Designing a minibinder against an SCO family protein

The target is an SCO family protein from Pseudomonadota, possibly a single domain of it. The site combines a helix, the loops around it and a little strand surface.

Target sequence: MALTSEAARRLDIAAAPRVLPDVPLYDQTSAKLQLSDYRGAPVVLEFIYTTCPDVCLTLGTAFERLDAVLPPGVPLLSLSFDPADGPRRLGWFANRHGAEAPHWRVAGVEDPKARAALLERAGVVVIPDGAGGFVHNAGLYLIDGKGRLSRVFDPEDTNGVLDALLFIEG

Starting binder, 86 residues: MTKQEAFEKIKNSLVEYNKNNGIDLTEDELLEVLDERRDSISGPEFTFDEDILYEIEARFTRKDGSYFWYHFSVSKDGEVTVEKDN

The two are predicted to dock like this:
């Protein structure tokens, strides 16, 4: 049975979870934090940019569904890869979807090199579209309590995320 | 109003804002930051606020390495607003 490159990536991640680099973040409230501040519990991560019309609406809707059912100890993080997304744009995305810090942060990465390293490690491919937007491989990313990317799911597969959390909870 | 026309209004507003609020950068440095972000201007179809026709957010880094964000918007009435992000 043939696998797509994305399917192979997801199998590799599940078989050998990847420690993500610690990176400095800023969120929709202008709060500063480190990605490593989430260690100690699972976190569900998605990669977005605030001016994305279609894919990021799907991702935001998925997080709305997860926010409604996840326990308070499992936060959500919508992480922007667009260097033009400052706290105001992050706030607009947050307001559109009802995201409230600290449970659901909408954040950017302060340092461009740190952002690039994180995207590379997570296997997130971002291609500028030439019109101020991007094409990227959308997904829901499950990070375990040790800061390791352990699973990737399709943007609408919130049930898969919830099922996986049953096995990850310690 | 086109994206190019809006961007020029935003640049002019940054220059005027800086005269009154003191950003630790030269006018040329400020404008260079905005020019590097030209492609990130949003609108008219995709702004998060229906009263905003175009908007752009840019980060300005001081000589000591500290930084701040400013948001620039052009309303449907043509008014430019400059706001420091919280």
């Amino acid at each position: 049975m043939a696998l797509t490159s994305e399917a192979a990536r997801r199998l590799d991640i599940a078989a050998a979870p990847r420690v993500l680099p610690d990176v400095p973040l800023y969120d929709q409230t202008s709060a500063k934090l480190q990605l490593s501040d989430y260690r100690g519990a699972p976190v569900v991560l998605e990669f977005i940019y605030t001016t994305c019309p279609d894919v990021c609406l799907t991702l935001g809707t998925a997080f709305e569904r997860l926010d409604a059912v996840l326990p308070p100890g499992v936060p959500l993080l919508s992480l922007s890869f667009d260097p033009a997304d400052g706290p105001r744009r992050l706030g607009w995305f947050a307001n559109r979807h009802g995201a409230e810090a600290p449970h659901w942060r909408v954040a950017g990465v302060e340092d461009p090199k740190a952002r690039a390293a994180l995207l590379e490690r997570a296997g997130v491919v971002v291609i500028p579209d030439g019109a101020g937007g991007f094409v990227h491989n959308a997904g829901l990313y499950l990070i375990d309590g040790k800061g390791r990317l352990s699973r990737v799911f399709d943007p609408e597969d919130t049930n898969g995320v919830l099922d996986a959390l049953l096995f990850i909870e310690g | 109003m086109t994206k190019q026309e809006a961007f020029e209004k935003i640049k002019n507003s940054l220059v005027e804002y800086n005269k009154n609020n003191g950003i630790d950068l030269t006018e040329d440095e400020l404008l260079e930051v905005l020019d590097e972000r030209r492609d990130s201007i949003s609108g008219p179809e995709f702004t998060f606020d229906e009263d905003i026709l175009y908007e752009i957010e840019a980060r300005f880094t001081r000589k000591d390495g500290s930084y701040f964000w400013y948001h620039f918007s052009v309303s449907k009435d043509g008014e430019v607003t400059v706001e420091k992000d919280n």

At the site's center, the target's D85 and G86 lead into a helix bearing P87, R88, R89 and W92, with its Y26, T51, P53 and E110 nearby. The binder meets this surface mainly with three strands and a loop. All structures and binding outcomes here are computed, not measured. Each mutant is built on, and compared with, the best design so far, called the current lead.

Is a mutant with E to K at position 57 and R to K at position 59 worse at binding than the starting design? Yes, it is predicted to be far worse, with no reliable pose. On the binder's first strand, E57 hydrogen-bonds to the backbone of target G86, R88 and R89, while R59 bonds to the backbone of target E110. Lysine at 57 probably clashes with the nearby positive charges, though either swap could contribute.

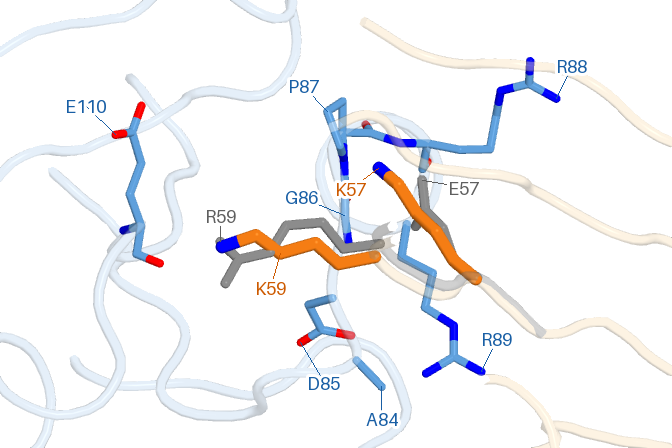
E to K at 57 and R to K at 59, laid onto the earlier pose near target G86, R88, R89 and E110, with old side chains gray, new ones orange and target residues blue. Throughout, dashed lines are the polar contacts of just the one model drawn; only those that persist from model to model count as bonds in the text.

Is binding better after T to S at position 47, or not? Better, yes, by prediction. Neither side chain at this binder loop position touches the target consistently, so contacts do not explain the gain. S47 joins the current lead.

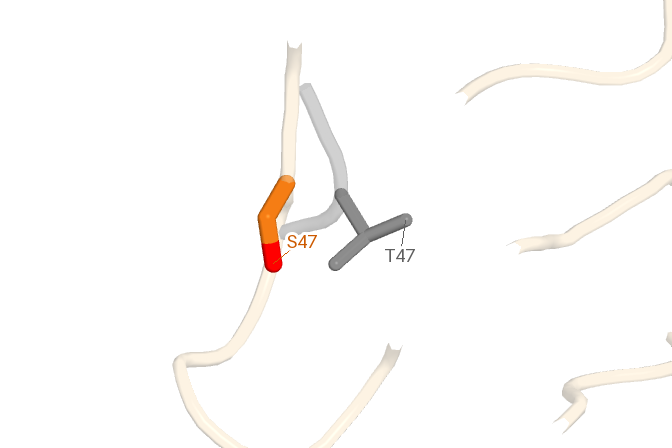
T to S at 47, with no target residue close enough to draw.

How do Y to E at position 67 and W to Y at position 69 alter the interaction? It is predicted to be greatly diminished, and no dependable pose emerges. On the binder's second strand, Y67 lies against target K32 and E110 and hydrogen-bonds to the latter, while W69 covers target Y26, D85, G86 and P87. Shrinking one ring and placing an acid near target E110 are both plausible costs.

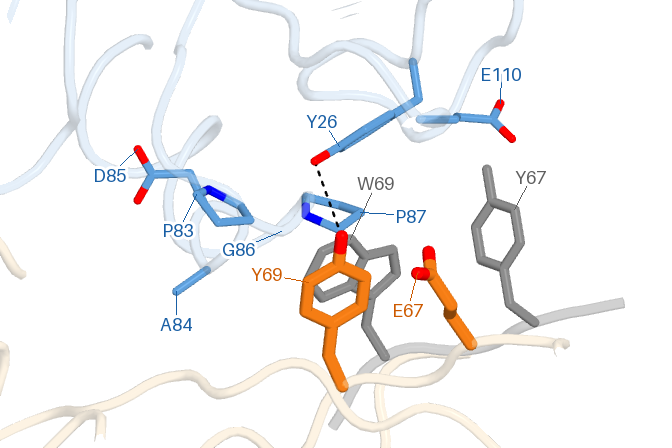
Y to E at 67 and W to Y at 69, near target Y26, D85, G86, P87 and E110.

Would a mutant with F to V at position 46 and E to Q at position 57 lose grip? Yes, its modelled grip loosens greatly. In the binder's loop, V46 touches target T51 as F46 does. Q57 keeps bonds to the backbone of target G86 and R89 but loses the one to R88. Binder F48 picks up target R96, while binder D85 leaves target S30 and P87. The lost charge at 57 is a likely cause, although the swaps are not separated.

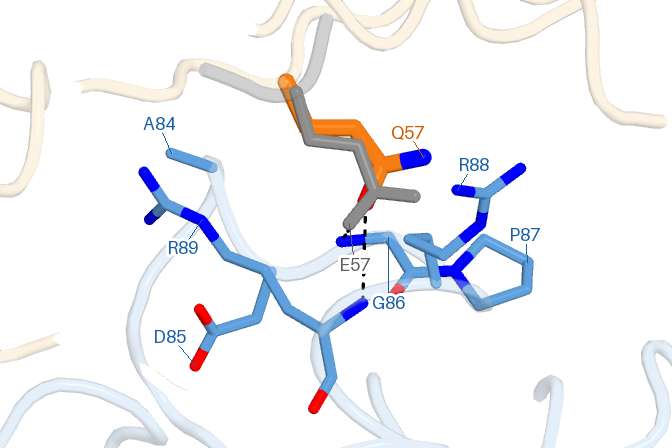
E to Q at 57, near target G86, R88 and R89.

Does a mutant with E to R at position 57 and Y to N at position 67 bind worse than the current lead? Yes, far worse in the prediction, which finds no trustworthy pose. Arginine brings positive charge toward target R88 and R89, and asparagine lacks the ring that rests on target K32 and E110. Either could be responsible.

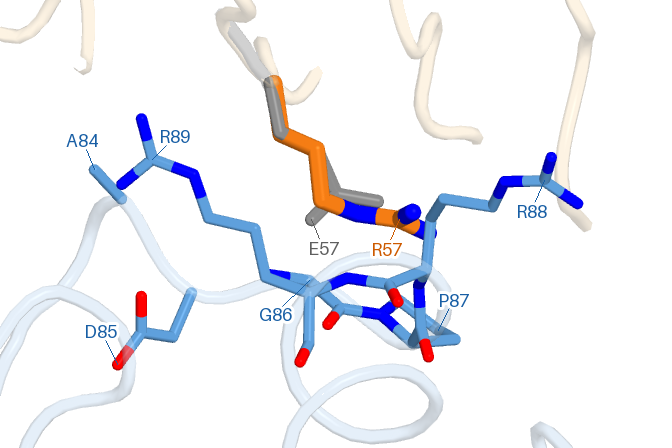
E to R at 57, laid onto the earlier pose near target G86, R88 and R89.

Is binding better after E to N at position 57, or not? It is not; predicted binding is far worse. N57 touches target R89 but hydrogen-bonds only to the backbone of G86. Binder D85 trades its bond to target S30 for a salt bridge to R88, and binder E83 settles against R88, without making up the loss. Backbone NH groups at the start of a helix favor a negative partner, which a short, neutral amide probably cannot replace.

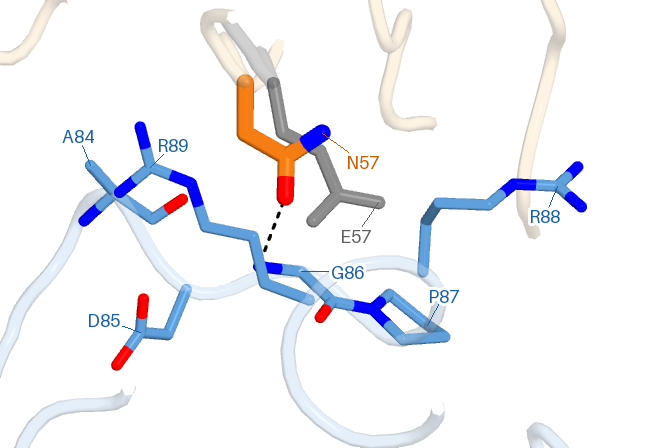
E to N at 57, near target G86, R88 and R89.

What does E to D at position 57 do to the interaction? It is expected to weaken sharply, and no pose is predicted with confidence. Aspartate keeps the charge but is one carbon shorter. Reaching the backbone of target G86, R88 and R89 therefore seems to require length as well as charge.

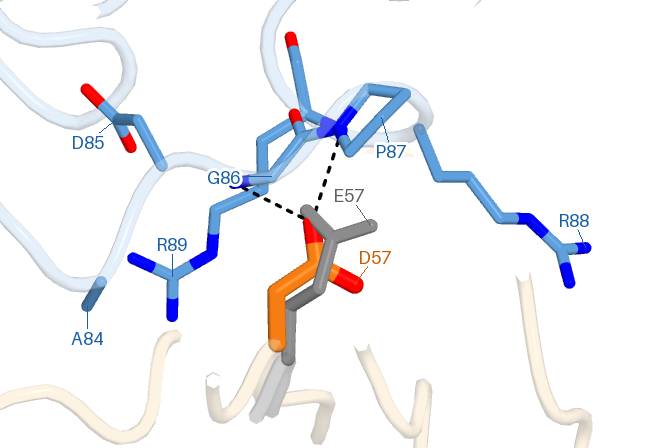
E to D at 57, near target G86, R88 and R89.

With S to N at position 42 and R to H at position 59, would the binder lose grip? Yes, its computed grip loosens severely, leaving the pose uncertain. The binder's loop residue S42 only grazes target T51 and R89, whereas R59 bonds to the backbone of target E110. Histidine may be too short for that bond, but crowding by asparagine is also possible.

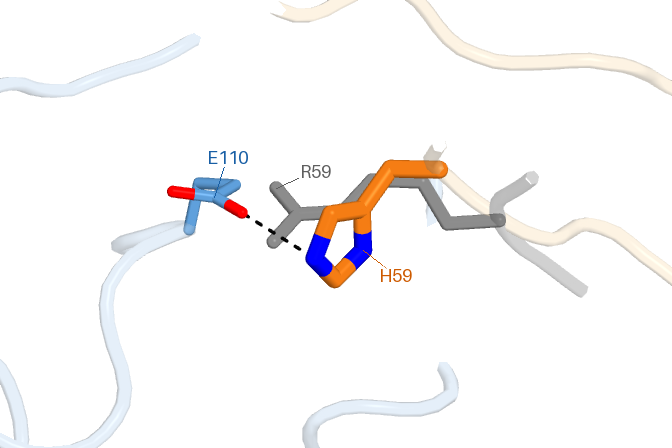
R to H at 59, near target E110.

Is a mutant with Y in place of E at position 55 a worse binder? Yes, it is predicted to be worse. On the binder's first strand, E55 forms a salt bridge with target R89 and rests on W92. Y55 lies against R88 and R89 but does neither. Binder S40 and R59 gain packing, while binder W69, H71 and D85 lose some. A ring appears to be a poor exchange for the charge pair.

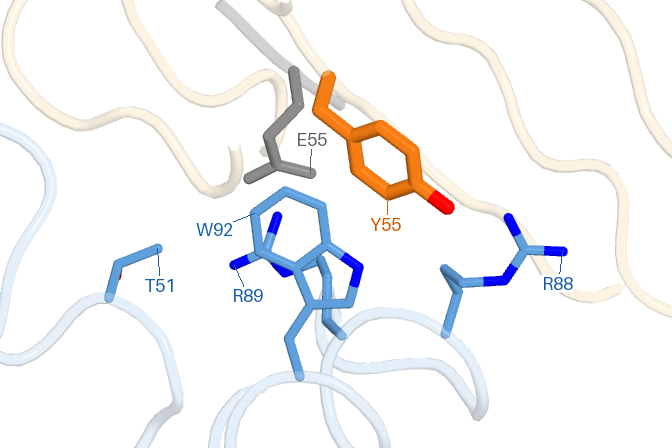
E to Y at 55, near target R88, R89 and W92.

Does binding improve after E to D at position 55, or not? It does, according to the prediction. D55 retains the salt bridge to target R89 and the contact with W92, and adds a backbone hydrogen bond with R89. The shorter acid may let the strand sit closer. D55 is carried into the current lead.

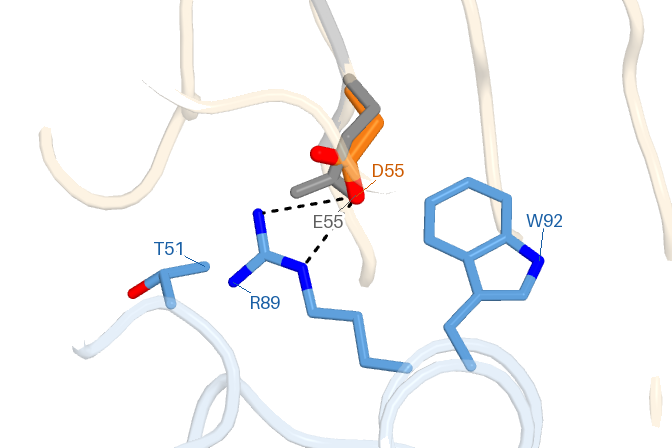
E to D at 55, near target T51, R89 and W92.

How do I to F at position 52 and E to L at position 57 change the interaction? It is predicted to be much diminished, with no reliable pose. I52, in a binder loop, leans on target W92, where a larger ring might not fit. Leucine's side chain cannot make the hydrogen bonds of E57, which may be explanation enough.

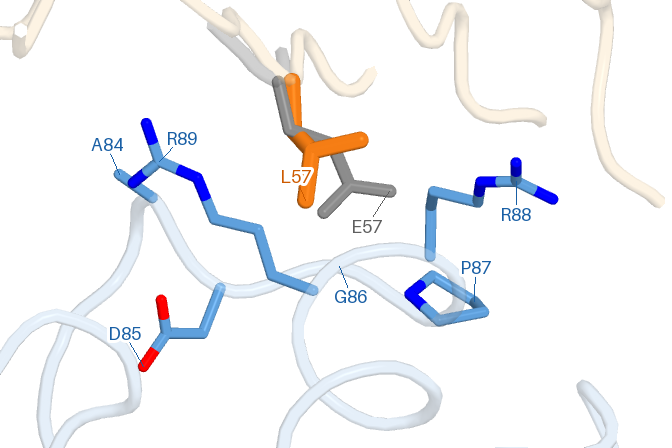
E to L at 57, laid onto the earlier pose near target G86, R88 and R89.

Would H to Y at position 71 with D to L at position 85 cost the binder grip? No, its modelled grip tightens. On the second strand, H71 touches target R88 and W92; Y71 lies against R88 and R89 and hydrogen-bonds to W92. On the third strand, binder D85 touches target P87, whereas L85 meets R88. Binder D49 takes over from D55 against target W92, and binder F46 leaves target P53. The new bond and the nonpolar packing may both help, and both swaps enter the current lead.

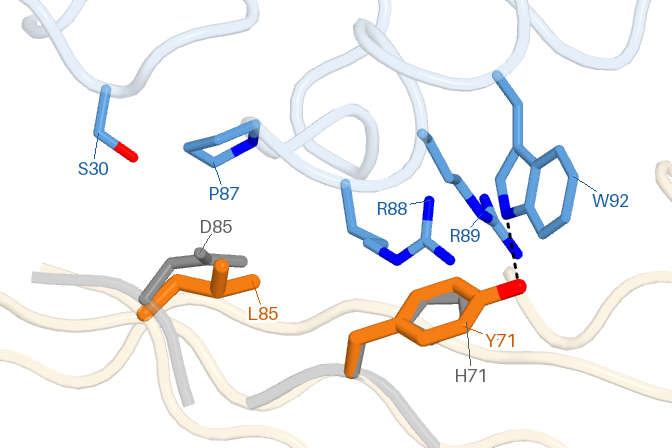
H to Y at 71 and D to L at 85, near target P87, R88, R89 and W92.

Is a mutant with G to P at position 22 and L to I at position 85 worse at binding? No, it is predicted to be better. Binder I85 touches target P87 as well as R88, suggesting a snugger fit than leucine's. Position 22 makes no lasting target contact before or after, though proline might stiffen its loop. The credit cannot be divided, and the current lead takes both.

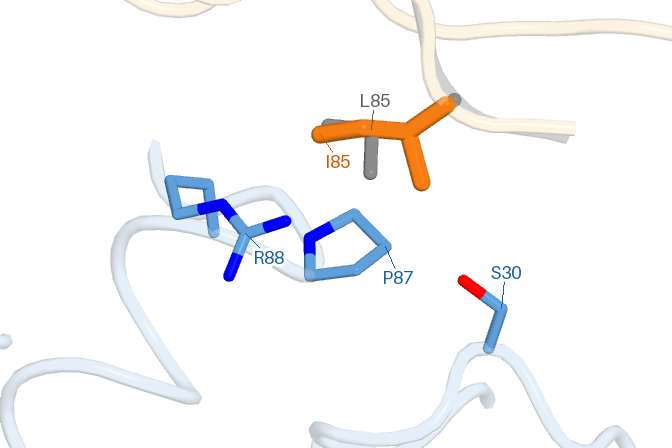
L to I at 85, near target S30, P87 and R88.

Is binding better after E to L at position 57 alone, or not? No, it is computed to be far worse, without a credible pose. This swap is thus sufficient by itself, probably because leucine leaves the backbone of target G86, R88 and R89 without a hydrogen-bond partner.

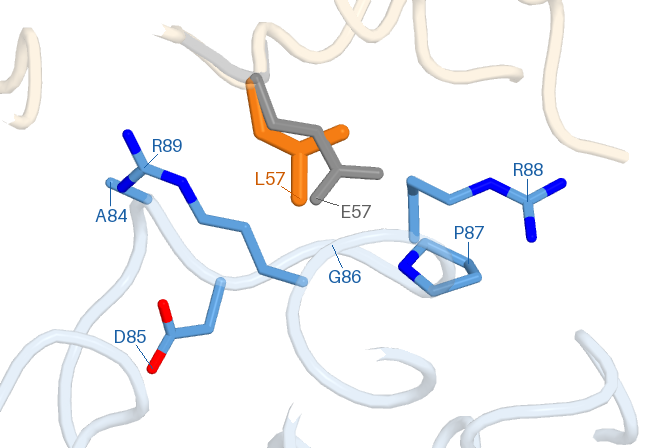
E to L at 57, laid onto the earlier pose near target G86, R88 and R89.

How do E to Q at position 57 and I to V at position 85 affect the interaction? It is predicted to weaken greatly. Binder V85 keeps isoleucine's contacts with target P87 and R88, while Q57 again loses the bond to the R88 backbone and the packing against R89. That points toward position 57, without clearing valine.

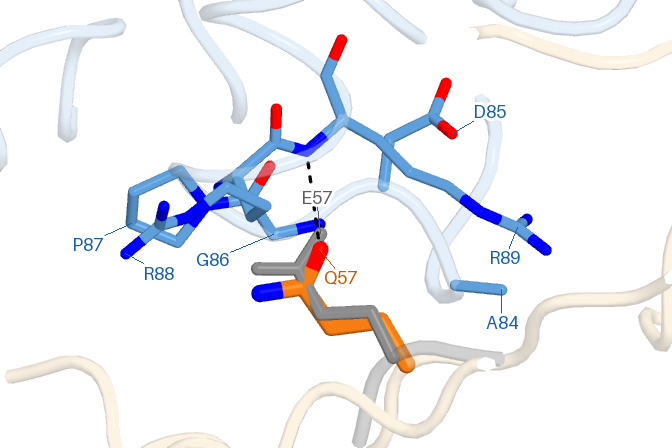
E to Q at 57, near target G86, R88 and R89.

The best design overall carries P22, S47, D55, Y71 and I85. It is predicted to bind far better than the start, with a confidently modelled interface.

Final sequence: MTKQEAFEKIKNSLVEYNKNNPIDLTEDELLEVLDERRDSISGPEFSFDEDILYDIEARFTRKDGSYFWYYFSVSKDGEVTVEKIN

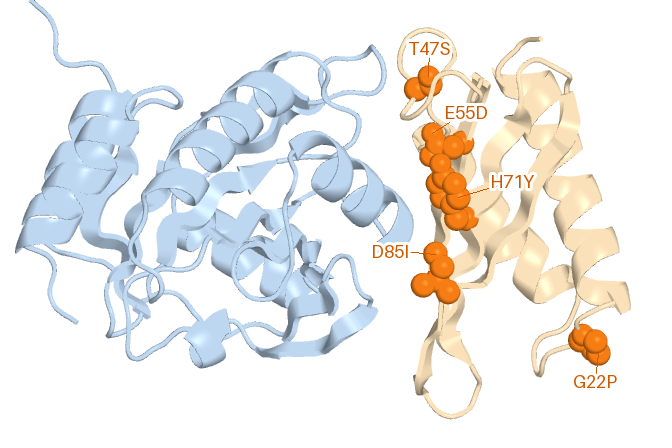
The final complex, with the target pale blue, the binder pale orange and side chains that differ from the start as orange spheres.

Above all, the predictions favor glutamate at binder position 57, with the charge and reach to meet the backbone of target G86, R88 and R89. Every mutant replacing it does far worse, whether the substitute is shorter, neutral or positive. They also favor an acid at 55 facing target R89, preferably aspartate and not a ring. Tyrosine at 71, bonding to target W92, and isoleucine at 85, against target P87 and R88, are favored too, though each arrives with another swap.

Around this center, the favored design keeps binder F46, F48 and I52 as nonpolar cover for target T51, P53 and W92, and binder E83 paired with target R88. It also keeps binder W69 over target Y26 and P87, and binder R59 and Y67 at target E110. Replacing those last three looks risky, although the evidence comes only from paired swaps.